A binder for the flagellar assembly factor FliW faces a mixed chemical problem. The site combines aliphatic and aromatic side chains, which tend to avoid water, with polar and charged groups, which need new partners if their water is taken away. The starting binder is a helical miniprotein of 63 residues. All structures and binding effects described here are computational predictions, with no experimental measurement behind them.

Target sequence: MEEKQIKIKIPLGIPGFETYHEWNLILEKDTHLAQLVAINSEYVGFVLTHPEVYFPLYIEEIELDFEGEQILSVQCDTKLEVWNILCLDNDVLKTTINLKAPIIINLEKQLGYQLILNEEKYNSKVLLFSQKEERNCSEGVTG

Starting binder: SPEKELMERIVEAYREGNREEFEELARRARPVVLSLARKDGAPDPEEVFARFLLELLKEIEKQ

Backbone model:
Amino acid sequence: MEEKQIKIKIPLGIPGFETYHEWNLILEKDTHLAQLVAINSEYVGFVLTHPEVYFPLYIEEIELDFEGEQILSVQCDTKLEVWNILCLDNDVLKTTINLKAPIIINLEKQLGYQLILNEEKYNSKVLLFSQKEERNCSEGVTG
Amino acid sequence: SPEKELMERIVEAYREGNREEFEELARRARPVVLSLARKDGAPDPEEVFARFLLELLKEIEKQ
């Protein structure tokens, strides 16, 4: 299984890790997963996923701020990727995703920016495997 | 291997929407994987389990 490694500069850093500006984005082939690992530190890294795997409308609802447009060198034809941090747990069922602070990546320019979403509906710890609960029992039922 | 068979069953339960089986197997994954890692002489069984979790996520997200 081949992995792509792409150097990403995050000029403003990530909250709590502001001194780390250079990262390797390690893409897991044929998945929507990646790892973001600080260059020159074996102890600093994040597991990322594309959020649309679990929340299909998320990327259409968020908007990059002006600071992000500047940091990411956004131009009219720029393609941006949205990645969200996963917090793994010893109980798989307690795995969470941070929907409040997506990492936006301009792969072509190799730039990253963590956008902080201030709307109340975005939470930093959302259960990843929140189920289609009751769909097994209510499938095909009105309401 | 027993580890791979467990992972395959967890992924299958998830994809089938069989929540009860998915949750049951997911809860059992830690003690099983740690036991196998210790039997294999792994210097850090917790790291083996952490890698199992990452591979499980990869399988769940495969198209």

Every substitution is in the binder. Each mutant is built from, and compared with, the best design so far, initially the starting binder.

## Mutant 1: Y14M, L57Y, E61N

Binder Tyr14 and Leu57 rest on target Phe129, while Glu61 hydrogen-bonds to target Thr49, Tyr54 and the backbone of His32 and Leu33. How do Y14M, L57Y and E61N change affinity?

Prediction: They probably lower it greatly, and are discarded. No reliable binding arrangement emerges. The shorter asparagine may fail to reach glutamate's partners, but any of the three substitutions could contribute.

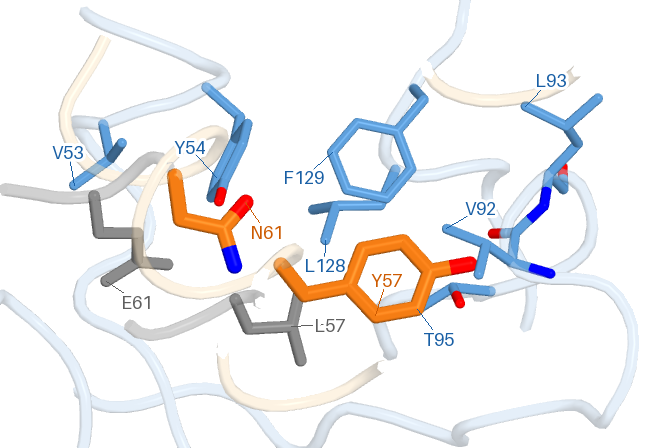
E61N and L57Y laid onto the earlier pose, with old side chains gray, new ones orange and target residues, including Tyr54 and Phe129, blue. Throughout, dashed lines are the polar contacts of just the one model drawn; the discussion ignores those that don't recur across predictions.

## Mutant 2: L57D, I60P, K62E

In the binder's third helix, Leu57 and Ile60 contact target Phe129, and Lys62 grazes target Asp30 and Thr31. What do L57D, I60P and K62E do to affinity?

Prediction: They reduce it sharply, and the complex cannot be modelled with confidence. Charge at a nonpolar contact and proline in a helix are both plausible causes.

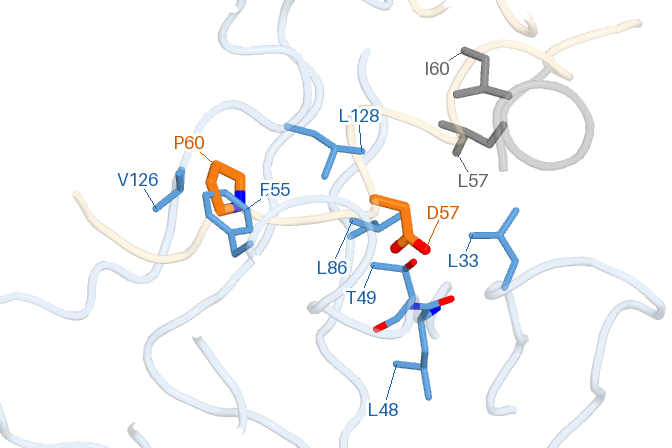
L57D and I60P on the earlier pose, near target Leu33, Thr49 and Leu128.

## Mutant 3: V11E, L54E, K62E

Binder Leu54 lies against target Val47, Lys62 brushes the target, and Val11 makes no lasting contact. With V11E, L54E and K62E, how does binding compare with the best design so far?

Prediction: It is much weaker, and the binder's placement becomes uncertain. Burying a carboxylate beside target Val47 could be costly, though its effect is not isolated here.

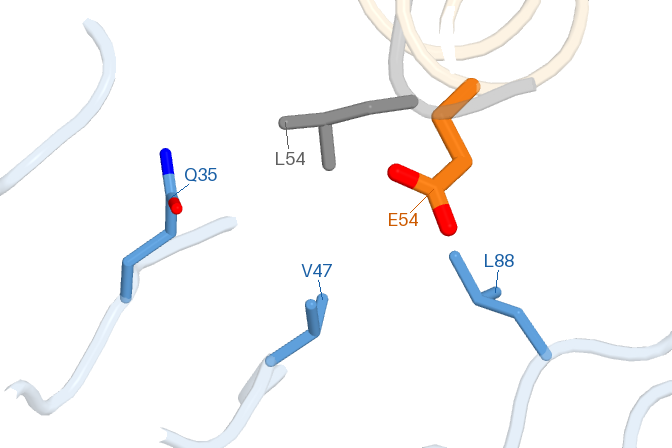
L54E on the earlier pose, with target Gln35, Val47 and Leu88.

## Mutant 4: R19N

Arg19, in the binder's second helix, leans on target Gln131. Is R19N bad news for binding?

Prediction: No, it is neutral news, and arginine stays. Asparagine finds no steady partner, suggesting that the original contact adds little.

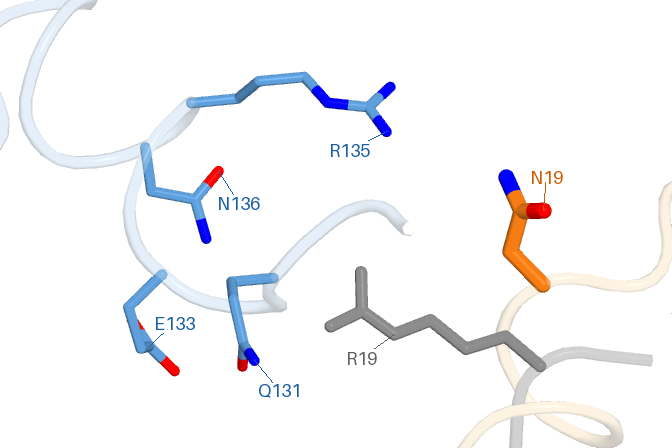
R19N with target Gln131, Glu133, Arg135 and Asn136.

## Mutant 5: R19T

R19T replaces the same arginine beside target Gln131 with a small, branched side chain. Would this mutant be preferred over the best design so far?

Prediction: No, neither binds appreciably better. Threonine touches target Glu133 instead, apparently an even trade, and is not adopted.

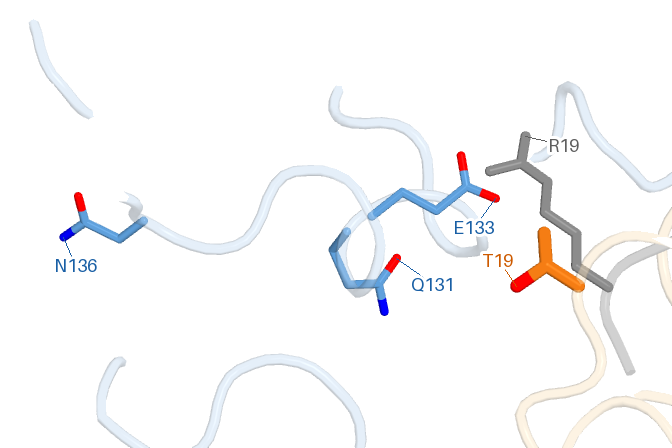
R19T with target Gln131, Glu133 and Asn136.

## Mutant 6: E23P

Binder Glu23, also in the second helix, sits against target Leu93. How does E23P change affinity?

Prediction: It probably lowers it. No dependable pose is found. Proline may disturb the helix because it lacks a backbone NH, and losing glutamate may matter in itself.

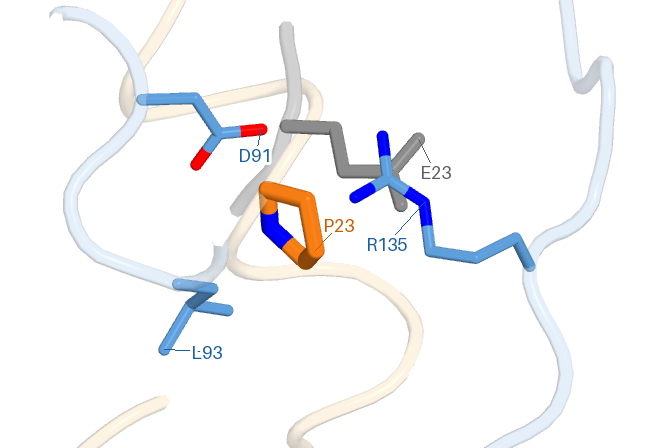
E23P with target Asp91, Leu93 and Arg135.

## Mutant 7: R30H

Further along that helix, binder Arg30 both touches and hydrogen-bonds to target Asn90. What does R30H do to affinity?

Prediction: It raises it, and R30H is carried forward. Histidine stays against target Asn90 without the hydrogen bond. The contacts alone do not explain the gain, though a compact ring may give up less freedom on binding than flexible arginine.

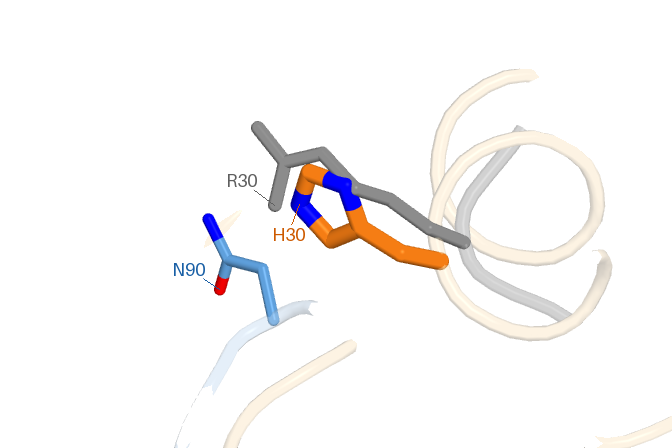
R30H beside target Asn90.

## Mutant 8: L54I

Leu54, in the binder's third helix, meets target Val47. How does the L54I mutant bind compared with the best design so far?

Prediction: It binds more tightly, so L54I joins R30H. Isoleucine reaches target Leu33 as well as Val47. Moving the branch closer to the backbone seems to fit these nonpolar strand residues better, with no added bulk.

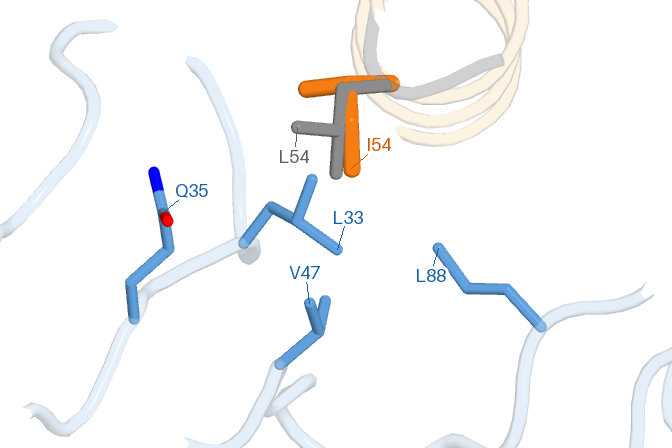
L54I with target Leu33, Gln35, Val47 and Leu88.

## Mutant 9: Y14W, E46D, L57I

Tyr14, in the binder's first helix, contacts target Phe129. In its third, Glu46 skims target Asn90, and Leu57 now touches target Leu33 and Phe129. Are Y14W, E46D and L57I bad news for binding?

Prediction: No, binding improves, and all three are kept. Binder Trp14 spans target Tyr54, Phe129 and Lys132, Ile57 retains only target Leu33, and Asp46 has no steady partner. Elsewhere, binder Arg27 gains contact with target Leu93, while Glu61 loses its hydrogen bond to the backbone of target Leu33. The broader tryptophan ring may help, but the gain belongs to the set.

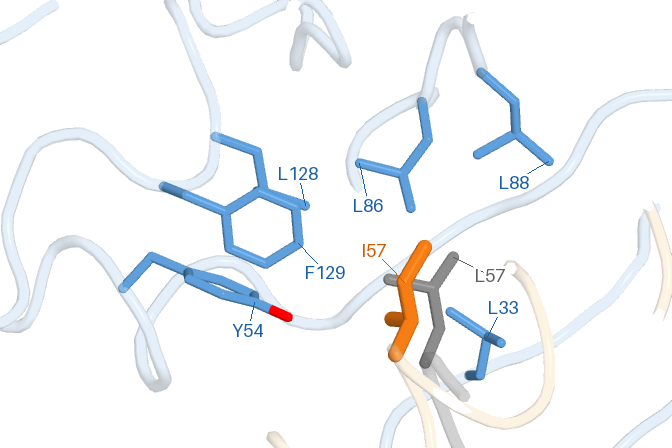
L57I among target residues including Leu33, Tyr54 and Phe129.

## Mutant 10: I60E

Binder Ile60 rests on target Phe129. Would the I60E mutant be preferred for engaging the target?

Prediction: No, the best design so far binds far better. The mutant has no convincing pose, probably because a carboxylate is a poor replacement for hydrocarbon against a phenyl ring.

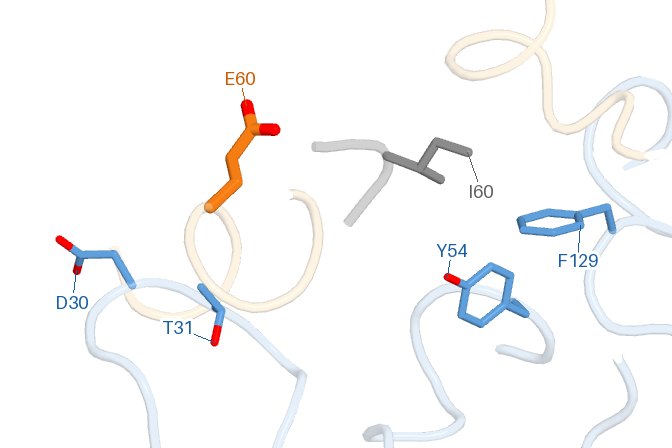
I60E on the earlier pose, with target Asp30, Thr31, Tyr54 and Phe129.

## Mutant 11: E23H

Binder Glu23 still lies against target Leu93. How does E23H change affinity?

Prediction: It probably lowers it greatly. Histidine keeps that contact, but the binder shifts, and its Arg19 loses a hydrogen bond it has by now formed with the backbone of target Phe129. Since proline also fares poorly here, glutamate itself may help set the binder's position.

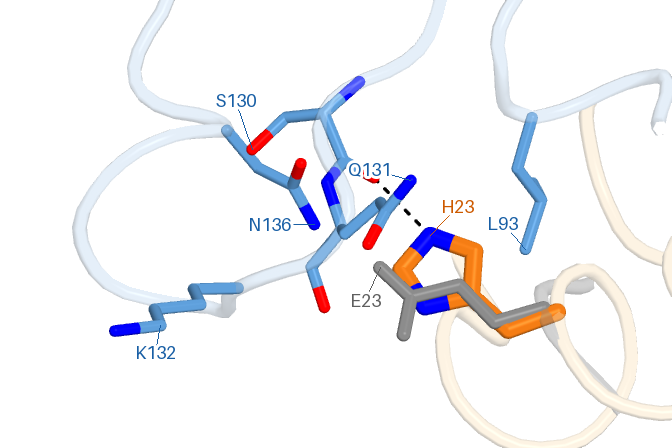
E23H with target residues including Leu93, Ser130 and Gln131.

## Mutant 12: E24R

Neighbouring binder Glu24 makes no lasting contact with the target. What does E24R do to affinity?

Prediction: Nothing meaningful, so glutamate stays. Arginine also finds no target partner, which probably explains why reversing the charge matters so little.

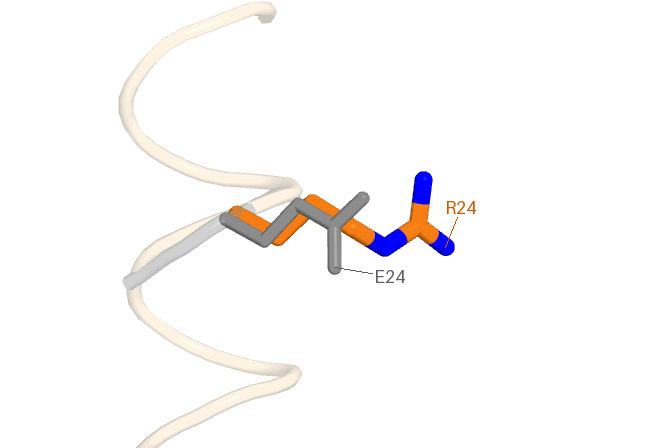
E24R, with no target residue close enough to draw.

## Mutant 13: E55Q

Glu55, in the binder's third helix, has no regular target partner. How does the E55Q mutant bind compared with the best design so far?

Prediction: It binds about as well, and is not kept. Glutamine is likewise unengaged. Binder Lys58 loses contact with target Thr31, apparently at little cost.

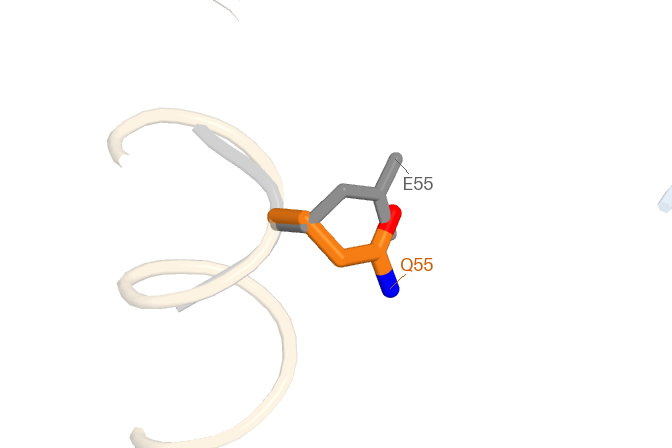
E55Q, with no target residue within drawing range.

## Mutant 14: R15K, A50R, E55Q

Binder Arg15 grazes target Lys132, while Ala50 and Glu55 in the binder's third helix make no steady contact. Do R15K, A50R and E55Q spell trouble for binding?

Prediction: Yes, binding suffers badly. Binder Arg50 hydrogen-bonds to target Gln35 and presses against it and target Gly45, Phe46 and Val47; the other two new residues are unengaged. The binder shifts, gaining interactions with target Leu88, Asn90 and Val92. However, its Trp14 leaves target Phe129 and Lys132, and its Arg19 loses the backbone hydrogen bond. The bulky new arginine may lever the binder away from more valuable contacts, although it is not tested alone.

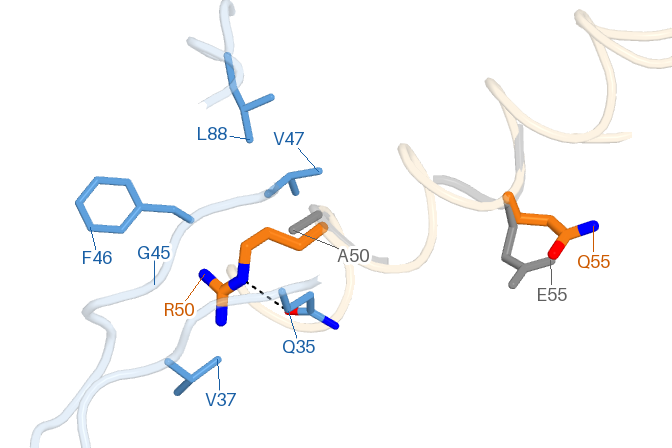
A50R and E55Q, with the old binder laid onto the new pose and target residues including Gln35, Phe46 and Val47.

## Mutant 15: L53W

Leu53, in the binder's third helix, nestles against target Leu88 and Val92. Would the L53W mutant be preferred?

Prediction: No, the best design so far binds much better. Tryptophan touches target Val47, Leu86, Leu88 and Thr95, hydrogen-bonding to the last. Binder Phe49 also gains target Val92, and Ile57 gains target Phe129. These added contacts do not explain the loss; perhaps the ring is too large to fit without strain.

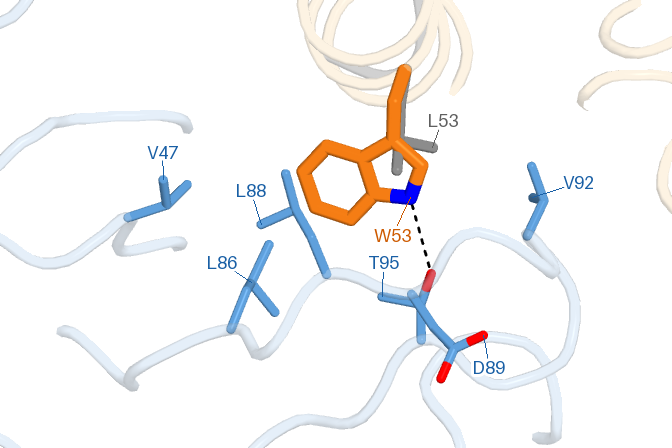
L53W among target residues including Leu86, Leu88, Val92 and Thr95.

## Mutant 16: E12R

Glu12, in the binder's first helix, has no persistent target contact. How does E12R change affinity?

Prediction: It probably leaves it unchanged, and glutamate is retained. Arginine does not engage the target either, so this position seems to accept either charge.

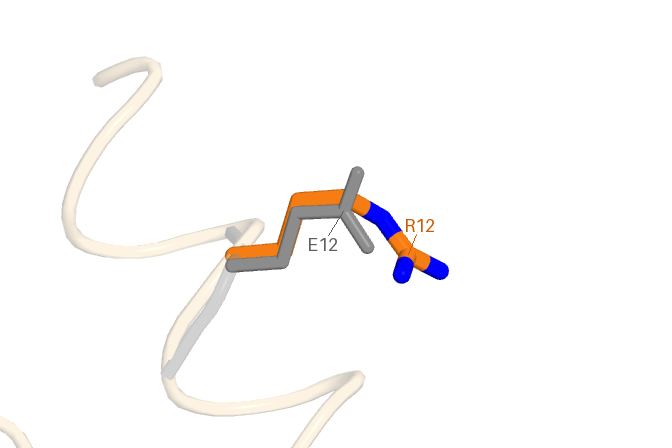
E12R, with no target residue near enough to show.

## Mutant 17: R15G

Binder Arg15, in the same helix, only brushes target Lys132. What does R15G do to affinity?

Prediction: Affinity holds steady, and arginine stays. Glycine keeps the faint contact, while binder Lys58 slips off target Thr31. The long side chain appears dispensable.

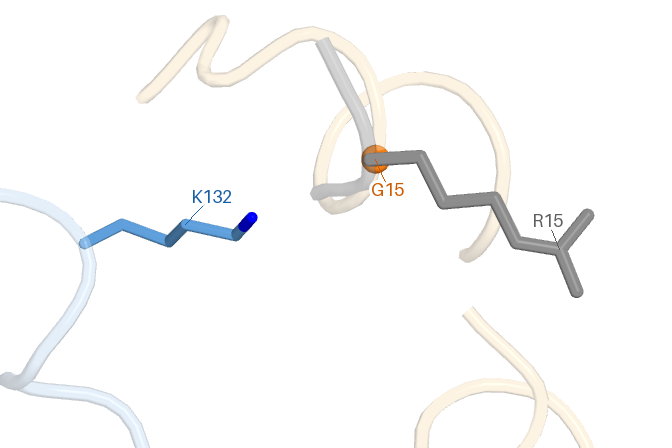
R15G beside target Lys132.

## Mutant 18: W14Q

Binder Trp14 lies against target Tyr54, Phe129 and Lys132. How does the W14Q mutant bind compared with the best design so far?

Prediction: It binds far more weakly and cannot be placed reliably. Glutamine probably lacks the broad nonpolar face needed to cover the target's aromatic rings.

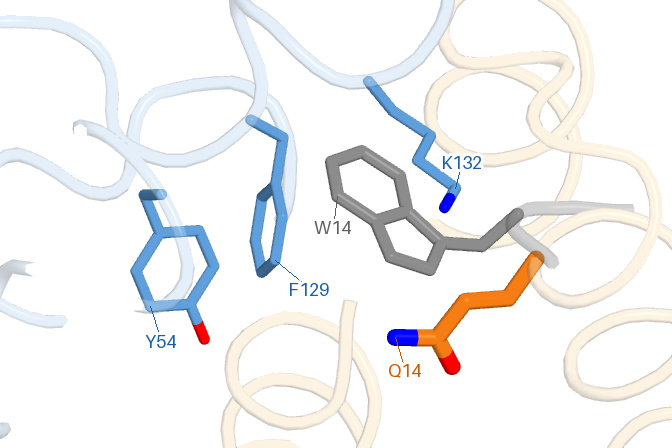
W14Q on the earlier pose, with target Tyr54, Phe129 and Lys132.

## Mutant 19: E12R, W14K, P31L

Binder Trp14 covers that same patch, whereas binder Glu12 and second-helix Pro31 have no steady target contact. Are E12R, W14K and P31L bad news?

Prediction: Yes, binding drops steeply, and no trustworthy pose emerges. E12R alone is neutral, so suspicion falls on W14K, which removes the ring and could put positive charge near target Lys132. P31L may also contribute.

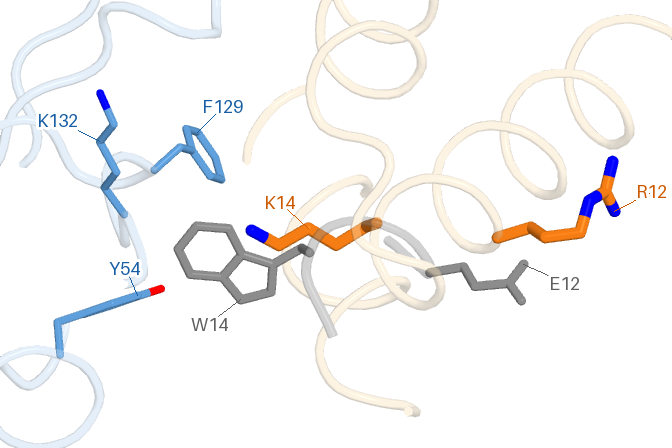
W14K and E12R, with target Tyr54, Phe129 and Lys132.

## What the target asks of a binder

The best design overall is mutant 9, carrying Y14W, R30H, E46D, L54I and L57I. It is predicted to bind far better than the starting binder, with a confidently modelled interface.

Final binder: SPEKELMERIVEAWREGNREEFEELARRAHPVVLSLARKDGAPDPDEVFARFLIELIKEIEKQ

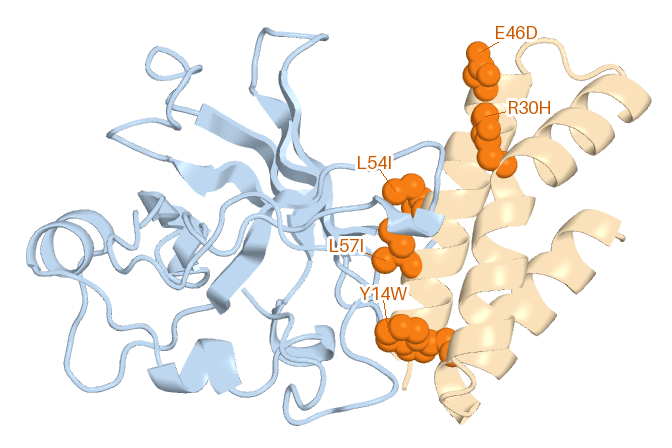
The final complex, with the target pale blue, the binder pale orange and side chains that differ from the start as orange spheres.

The predictions favor a closely fitted nonpolar face. Binder position 14 suits a large aromatic ring against target Tyr54, Phe129 and Lys132. The third helix suits medium-sized aliphatic side chains: Leu53 on target Leu88 and Val92, Ile54 on target Leu33, Val47 and Leu88, and Ile60 on target Phe129. Binder Phe22, Ala26, Leu56 and Ile57 extend this face, though none is tested alone.

Around it, the predictions favor binder His30 against target Asn90 and Glu23 against target Leu93. Binder Glu61 hydrogen-bonds to target Thr49 and Tyr54, Lys58 forms a salt bridge with target Glu28, and Arg19 bonds to the backbone of target Phe129. The separate worth of these bonds is unknown, and position 19 accepts smaller polar residues in the starting binder. The single substitutions at binder positions 12, 15, 24 and 55 make little predicted difference.

The predictions disfavor polar or charged residues on the nonpolar face, proline or histidine at binder position 23, and extra bulk at position 53 and possibly 50. They favor side chains that fit the available space, even over larger ones that touch more of the target.